A threonine near the end of a short helix, flanked by charged side chains and followed by a loop, marks this site on a lipoate protein ligase C-terminal domain-containing protein from Lactobacillales. The binder is a nanobody, numbered sequentially along its chain. All structures and outcomes here come from computer prediction and may not reflect real binding.

The target: QRQMCIRDRYTIERNVRYPAGKISTFANVENSIIKNLKIYGDFFGIKDVQDIENLLIGCKYEYRDVFERLKTIDTTQYFSRMTVEEVAKAIVS

The starting nanobody: QVQLVESGGALVQPGGSLRLSCAASGFTDDEPVYRWYRQAPGKEREWVAGMLRRTGYISYEDSVKGRFTISRDDARNTVYLQMNSLKPEDTAVYYCNVYGDGHYWGQGTQVTVSS

Co-folded model of the target and the binder:
Amino acid sequence: QRQMCIRDRYTIERNVRYPAGKISTFANVENSIIKNLKIYGDFFGIKDVQDIENLLIGCKYEYRDVFERLKTIDTTQYFSRMTVEEVAKAIVS
Amino acid sequence: QVQLVESGGALVQPGGSLRLSCAASGFTDDEPVYRWYRQAPGKEREWVAGMLRRTGYISYEDSVKGRFTISRDDARNTVYLQMNSLKPEDTAVYYCNVYGDGHYWGQGTQVTVSS
């Protein structure tokens, strides 16, 4: 995990490769809260990952919080052949 | 056994309102996620709304925001979908879904919006 944290504000870059595709994420975190999130990679989905980026604004940058918020939508429409656990792990670990 | 039974689907004119109910029984998971899906003839089932029981966090699909409201009555163990300002494109079978230790689906209730 690559981290550019200096104080209570930081940027985290994660790159995760799964059989169904690579997910790259950039998270701007302030006081443990996701302030901005960018997701890209070579995964396949029928919906724009911007919905996921927006969903997670205001979420704590912790696995449980991200995982639970992701479960409120159907992530398979964004990440074909990946589990919610795999998507959450690609964002925070 | 977990059972989900939807009700409240009806034929309604454009602009009308309906409230769907999903009665749930047999759950052992105390932190499930409740979701509503819908499926129009010839189309894939699509997600509509979701609610996290633990915190009450709610998310909606963009096309229903401001028109649909998901809610829960803990005493009745029932999840609702209040649908206002209904449009012909809302016509579908609506399914209740619970995502916890497993995925559980109801059999669906038909909503038809037509003049």
């Amino acid at each position: 995990q690559r981290q550019m944290c200096i104080r209570d504000r930081y940027t985290i870059e994660r790159n995760v490769r799964y059989p169904a595709g690579k997910i790259s994420t950039f998270a701007n975190v302030e006081n443990s809260i996701i302030k901005n999130l960018k997701i890209y990679g070579d995964f396949f989905g029928i919906k724009d990952v911007q919905d996921i980026e927006n969903l997670l604004i205001g979420c704590k940058y912790e696995y449980r919080d991200v995982f639970e918020r992701l479960k409120t939508i159907d992530t398979t429409q964004y990440f074909s052949r990946m589990t919610v656990e795999e998507v959450a792990k690609a964002i925070v670990s | 056994q977990v059972q989900l039974v939807e009700s409240g689907g009806a034929l309604v004119q454009p602009g009308g309102s309906l409230r769907l109910s999903c009665a749930a029984s047999g759950f052992t998971d105390d932190e499930p996620v409740y979701r509503w899906y819908r499926q129009a003839p010839g189309k894939e089932r699509e997600w509509v709304a979701g609610m996290l029981r633990r915190t009450g966090y709610i998310s909606y699909e963009d096309s229903v925001k401001g028109r649909f409201t998901i809610s829960r009555d803990d005493a009745r163990n029932t999840v609702y979908l209040q649908m206002n300002s209904l449009k012909p494109e809302d016509t579908a079978v609506y399914y209740c879904n619970v995502y916890g230790d497993g995925h559980y689906w109801g059999q669906g209730t038909q909503v038809t919006v037509s003049s």

That threonine is the target's Thr72. The nanobody surrounds it with Val33 and Arg35 from CDR1, Trp47 from the framework and Ser59 from CDR2, while framework Tyr37 hydrogen-bonds to the target's Asp74. Every change below is made in the nanobody, and each mutant is built on and compared with the best design so far, the incumbent.

## Arg54Leu and Tyr99Ile

In CDR2, Arg54 forms a salt bridge with the target's Glu68 and lies against its like-charged Arg64. In CDR3, Tyr99 rests on the target's Lys71 and Val84. Should Arg54Leu with Tyr99Ile raise or lower affinity?

The prediction is lower. Leu54 finds no lasting contact and Ile99 only grazes Lys71. A new salt bridge from the nanobody's Glu61 to the target's Lys47 apparently fails to compensate.

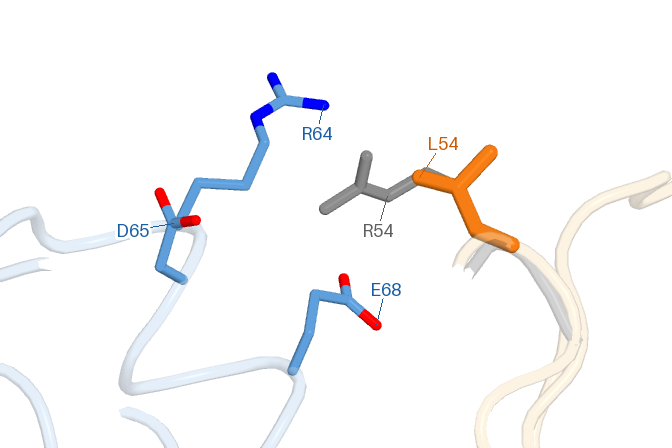
Arg54Leu beside the target's Arg64, Asp65 and Glu68, with the old side chain gray, the new one orange and target residues blue. Each close-up shows one of several predicted models, with close polar atoms joined by dashes; the discussion ignores those that don't recur across predictions.

## Arg54Leu alone

Does Arg54Leu by itself, replacing the residue that pairs with the target's Glu68, make a stronger partner than the incumbent?

No, the model expects a weaker one. Leucine again has no steady hold on the target. The salt bridge probably outweighs any repulsion from the target's Arg64.

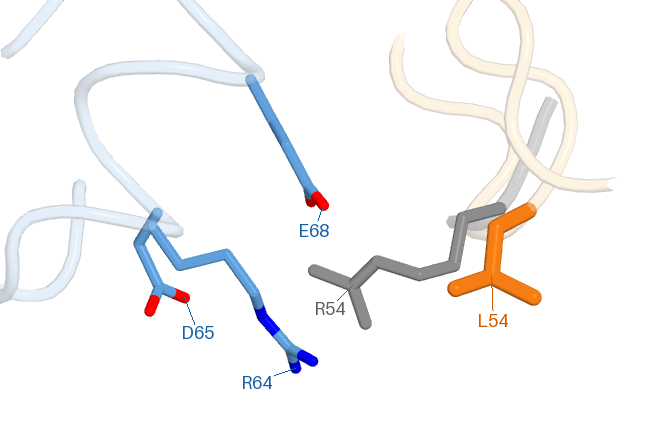
Arg54Leu with the target's Arg64, Asp65 and Glu68.

## Gly50Ser and Leu52Phe

In CDR2, Gly50 just brushes the target's Thr72, and Leu52 leans on its Glu68. Do Gly50Ser and Leu52Phe together do anything to binding?

Yes, they are predicted to weaken it greatly, and the nanobody cannot be placed with confidence. Both changes add bulk next to the helix, so crowding is plausible, though either could be responsible.

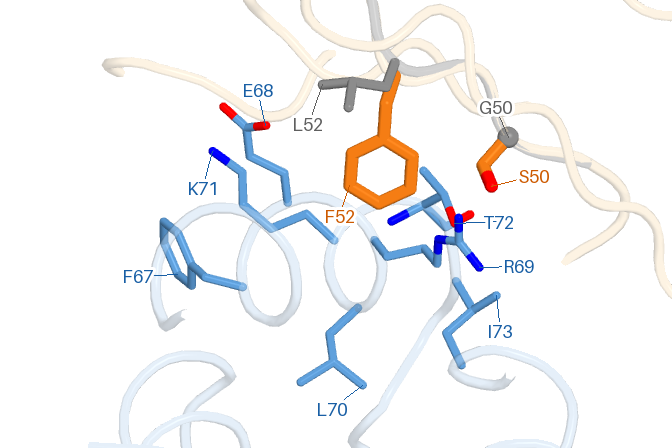
Leu52Phe and Gly50Ser laid onto the incumbent's pose, by target residues Phe67 to Ile73.

## Glu31Thr

Glu31, in CDR1, has no consistent contact with the target. Could Glu31Thr weaken the interaction?

That is unlikely: the model expects it to strengthen, and this mutant becomes the incumbent. Thr31 lightly touches the target's Arg64, Glu68 and Lys71, and the nanobody's Arg54 gains a second salt bridge, to the target's Asp65. Removing a negative charge near these target acids may let the loops settle more comfortably.

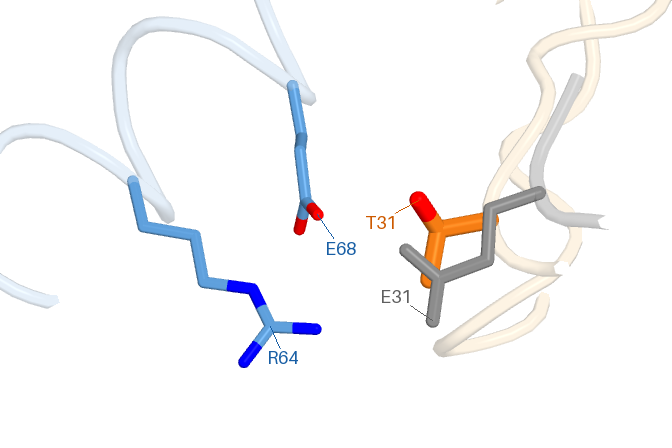
Glu31Thr near the target's Arg64 and Glu68.

## Arg54Tyr

The nanobody's Arg54 now bridges to both Asp65 and Glu68 on the target. Is Arg54Tyr expected to enhance affinity or reduce it?

It is expected to reduce it sharply, and no reliable pose emerges. Tyrosine offers a hydrogen-bonding group but no positive charge, which probably leaves both acids without a good partner.

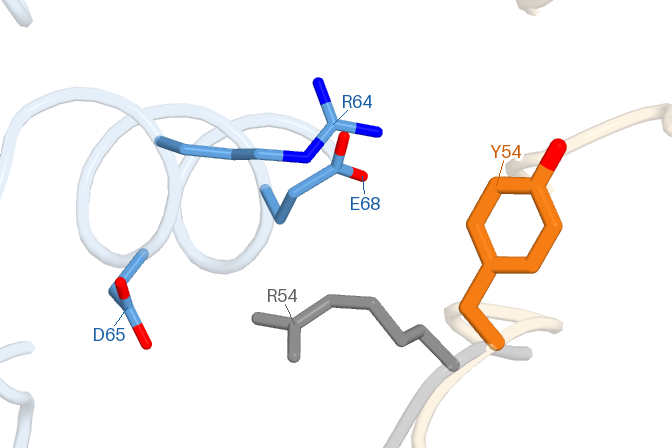
Arg54Tyr with the target's Arg64, Asp65 and Glu68.

## Thr31Asp

The nanobody's Thr31 skims the target's Arg64, Glu68 and Lys71. Does Thr31Asp give the target a stronger partner?

No, a much weaker one is predicted, with no convincing placement. Both acids tried here fare worse than threonine, suggesting repulsion from the target's Glu68 despite the basic residues nearby. Aspartate, being shorter than glutamate, may be less able to swing its charge away.

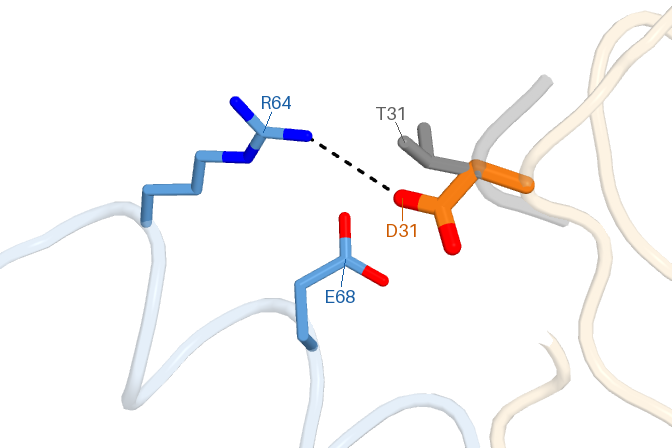
Thr31Asp near the target's Arg64 and Glu68.

## Leu52Arg and Tyr99Phe

The nanobody's Leu52 sits against the target's Glu68, and its Tyr99 against Lys71 and Val84. Do Leu52Arg and Tyr99Phe make any difference?

Yes, computed binding falls steeply, and the model cannot settle on a complex. Losing a hydroxyl is chemically milder than introducing a long, charged side chain, but this pair cannot separate the two effects.

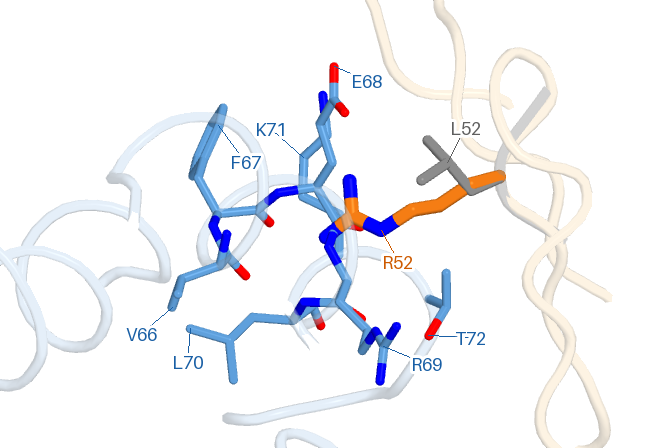
Leu52Arg laid onto the incumbent's pose, by target residues Val66 to Thr72.

## Leu52Arg alone

Could Leu52Arg alone, at the position resting on the target's Glu68, weaken the interaction?

Yes, it is predicted to weaken it severely, again without a trustworthy pose. This change is therefore enough to account for the previous result. A nearby acid does not guarantee a salt bridge: leucine may be covering the nonpolar stem of Glu68, in a space that suits a compact, uncharged residue.

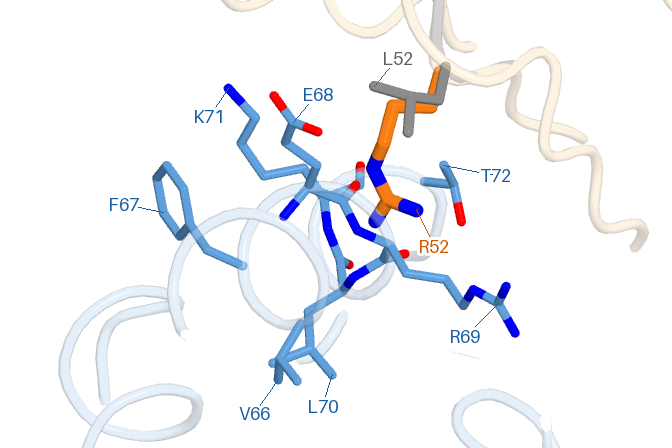
The single Leu52Arg change on the incumbent's pose, by target residues Val66 to Thr72.

## Tyr57Phe and Tyr99Ile

In the incumbent, CDR2's Tyr57 lies on the target's Leu55 and Arg69 and hydrogen-bonds to the Leu55 backbone. Tyr99 contacts the target's Lys71 and Val84. Should Tyr57Phe with Tyr99Ile push affinity up or down?

Up, according to the model, and both changes pass into the new incumbent. Phe57 keeps the packing without the hydrogen bond, while Ile99 barely reaches Lys71. The nanobody's Arg35 regains its packing against the target's Thr72, and Ser59 adds a hydrogen bond to that residue's backbone. A closer fit around Thr72 may explain the gain, but neither change can claim it alone.

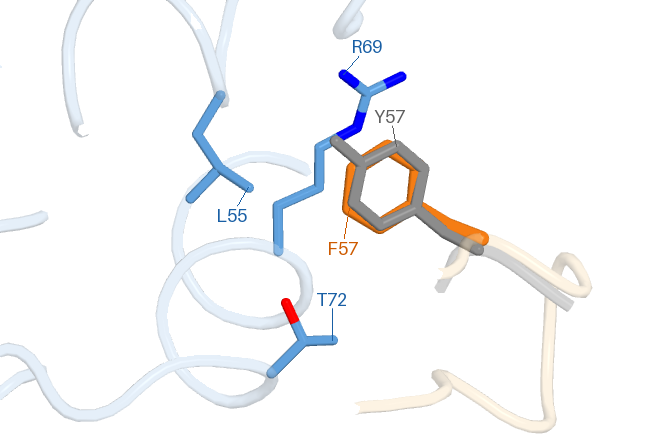
Tyr57Phe with the target's Leu55, Arg69 and Thr72.

## Leu52Ser and Ser59Tyr

The nanobody's Leu52 contacts the target's Glu68, and Ser59 hydrogen-bonds to both the side chain and backbone of its Thr72. Do Leu52Ser and Ser59Tyr make a stronger partner?

No, the modelled partner is far weaker, and the pose shifts. Ser52 only brushes Glu68 and Thr72, while Tyr59 trades the hydrogen bonds for packing on the target's Leu55 and Ile73. The nanobody's Trp47 loses touch with the target's Asp74, and its Asp62 leaves the like-charged Asp51. The new ring may pry the interface out of position, though the lost leucine could matter as much.

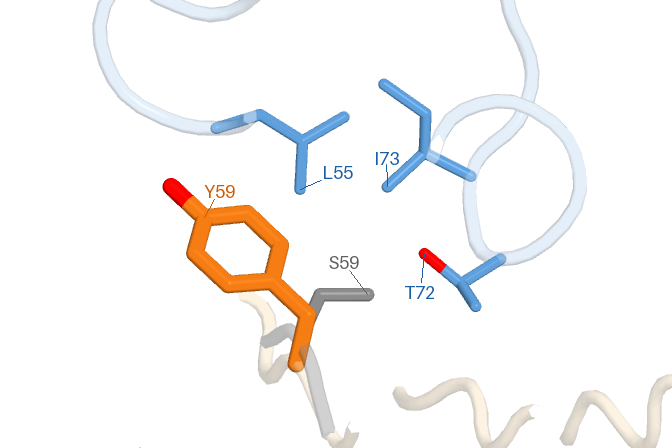
Ser59Tyr with the target's Leu55, Thr72 and Ile73.

## Arg54Leu and Phe57Leu

The nanobody's Arg54 holds the target's Asp65 and Glu68, and Phe57 covers its Leu55 and Arg69. Does combining Arg54Leu with Phe57Leu affect binding?

Yes, predicted binding drops heavily, leaving no dependable pose. Arg54Leu alone cost less in the starting design, which hints that the aromatic ring at 57 matters too.

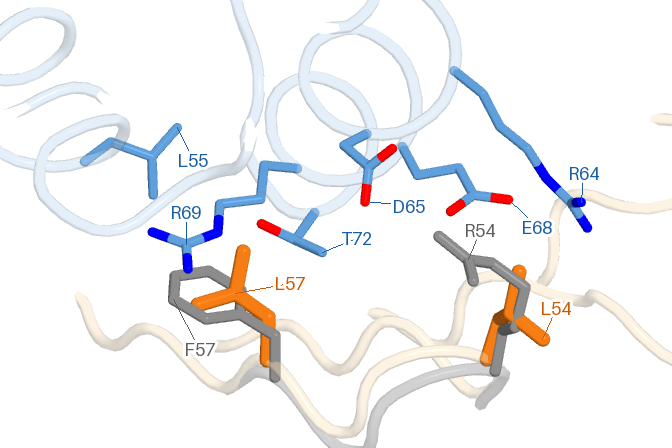
Arg54Leu and Phe57Leu laid onto the incumbent's pose, with the target's Leu55, Arg64, Asp65, Glu68, Arg69 and Thr72.

## Leu52Lys

Might Leu52Lys, replacing the leucine against the target's Glu68, loosen the interaction?

Yes, the model expects it to loosen greatly. The nanobody takes a different pose, with Lys52 against the target's Gly45 and Ile46. As with arginine, a long, charged side chain seems ill suited to the original spot.

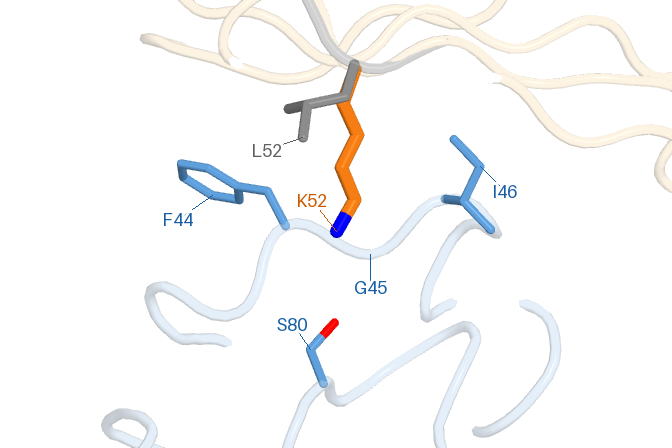
Leu52Lys with the incumbent laid onto the mutant's pose, near the target's Phe44, Gly45, Ile46 and Ser80.

## Ser59Ile and Ile99Asn

The nanobody's Ser59 is hydrogen-bonded to the target's Thr72, while Ile99 scarcely meets its Lys71. Are Ser59Ile and Ile99Asn expected to help affinity or hurt it?

They are expected to hurt it badly, and the binding position becomes uncertain. Isoleucine is bulkier than serine and lacks its hydroxyl, making position 59 the likelier cause, although neither change is tested alone.

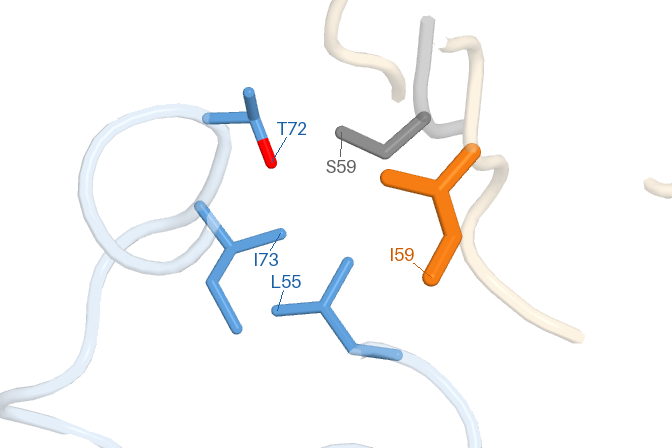
Ser59Ile with the target's Leu55, Thr72 and Ile73.

## Leu52Asp and Arg54Leu

The nanobody's Leu52 and Arg54 both meet the target's Glu68, and Arg54 also pairs with Asp65. Do Leu52Asp and Arg54Leu yield a stronger partner?

No, a far weaker one is predicted, in another pose. Asp52 hydrogen-bonds to the target's Ser80 and forms a salt bridge with its Arg81, which Leu54 also touches. Adding an acid while removing a base probably makes CDR2 a poor match for the original acidic patch.

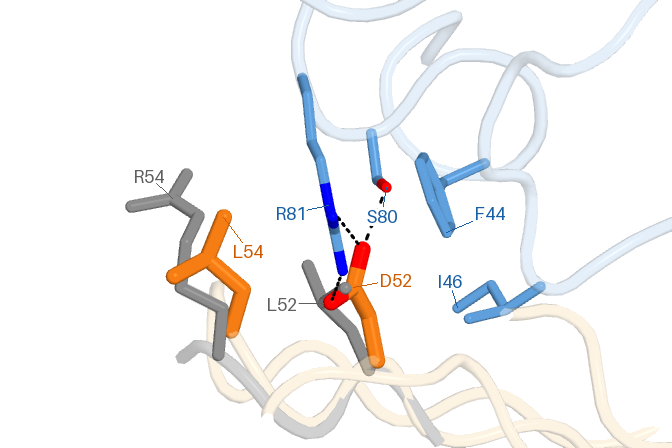
Arg54Leu and Leu52Asp with the incumbent laid onto the mutant's pose, near the target's Phe44, Ile46, Ser80 and Arg81.

## Arg54Tyr alongside Phe57 and Ile99

The nanobody's Arg54 still pairs with the target's Asp65 and Glu68. Does Arg54Tyr change anything in this background?

Yes, it greatly weakens the modelled binding. Tyr54 makes only glancing contact with Glu68, and the loss of both salt bridges is the likely reason.

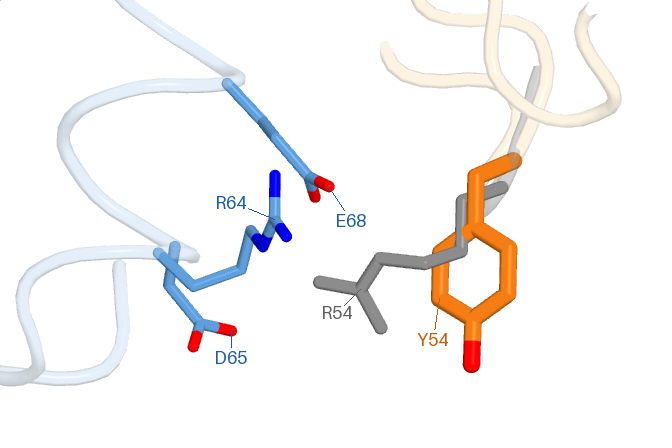
Arg54Tyr beside the target's Arg64, Asp65 and Glu68.

## Arg54Leu alongside Phe57 and Ile99

Could Arg54Leu, replacing that same link to the target's Asp65 and Glu68, weaken the present incumbent's interaction?

Yes, it is predicted to, though less drastically than tyrosine. Leu54 makes no stable contact, again pointing to the missing charge. The contacts do not explain why tyrosine costs more.

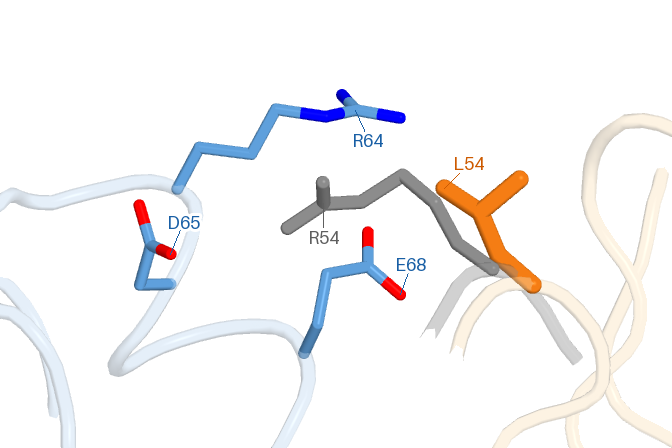
Arg54Leu beside the target's Arg64, Asp65 and Glu68.

## What the target wants

The best design carries Glu31Thr, Tyr57Phe and Tyr99Ile. It is predicted to bind far better than the start, with moderate confidence in the interface.

Its sequence: QVQLVESGGALVQPGGSLRLSCAASGFTDDTPVYRWYRQAPGKEREWVAGMLRRTGFISYEDSVKGRFTISRDDARNTVYLQMNSLKPEDTAVYYCNVIGDGHYWGQGTQVTVSS

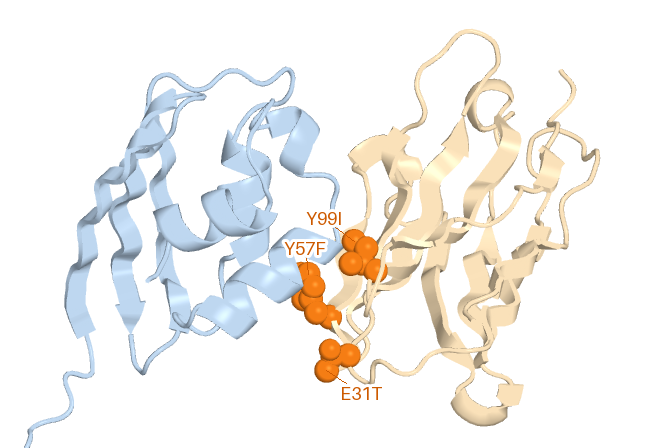
The final complex, with the target pale blue, the nanobody pale orange and side chains that differ from the start as orange spheres.

The predictions favor a close wrap around the target's Thr72, Ile73 and Asp74, supplied by the nanobody's Val33, Arg35, Tyr37, Trp47 and Ser59. Only Ser59 is varied among these, always alongside another change, but a small hydrogen-bonding residue looks preferable there to a bulky one.

Along the helix, they favor arginine at nanobody position 54 for the target's Asp65 and Glu68, leucine at 52 against Glu68, and an aromatic ring at 57 over Leu55 and Arg69, where the hydroxyl appears dispensable. Neutral threonine suits position 31, and position 99 can apparently give up most of its contact.

The clearest things to avoid, on these predictions, are an acid at 31, a long basic side chain at 52, and trading away the positive charge at 54.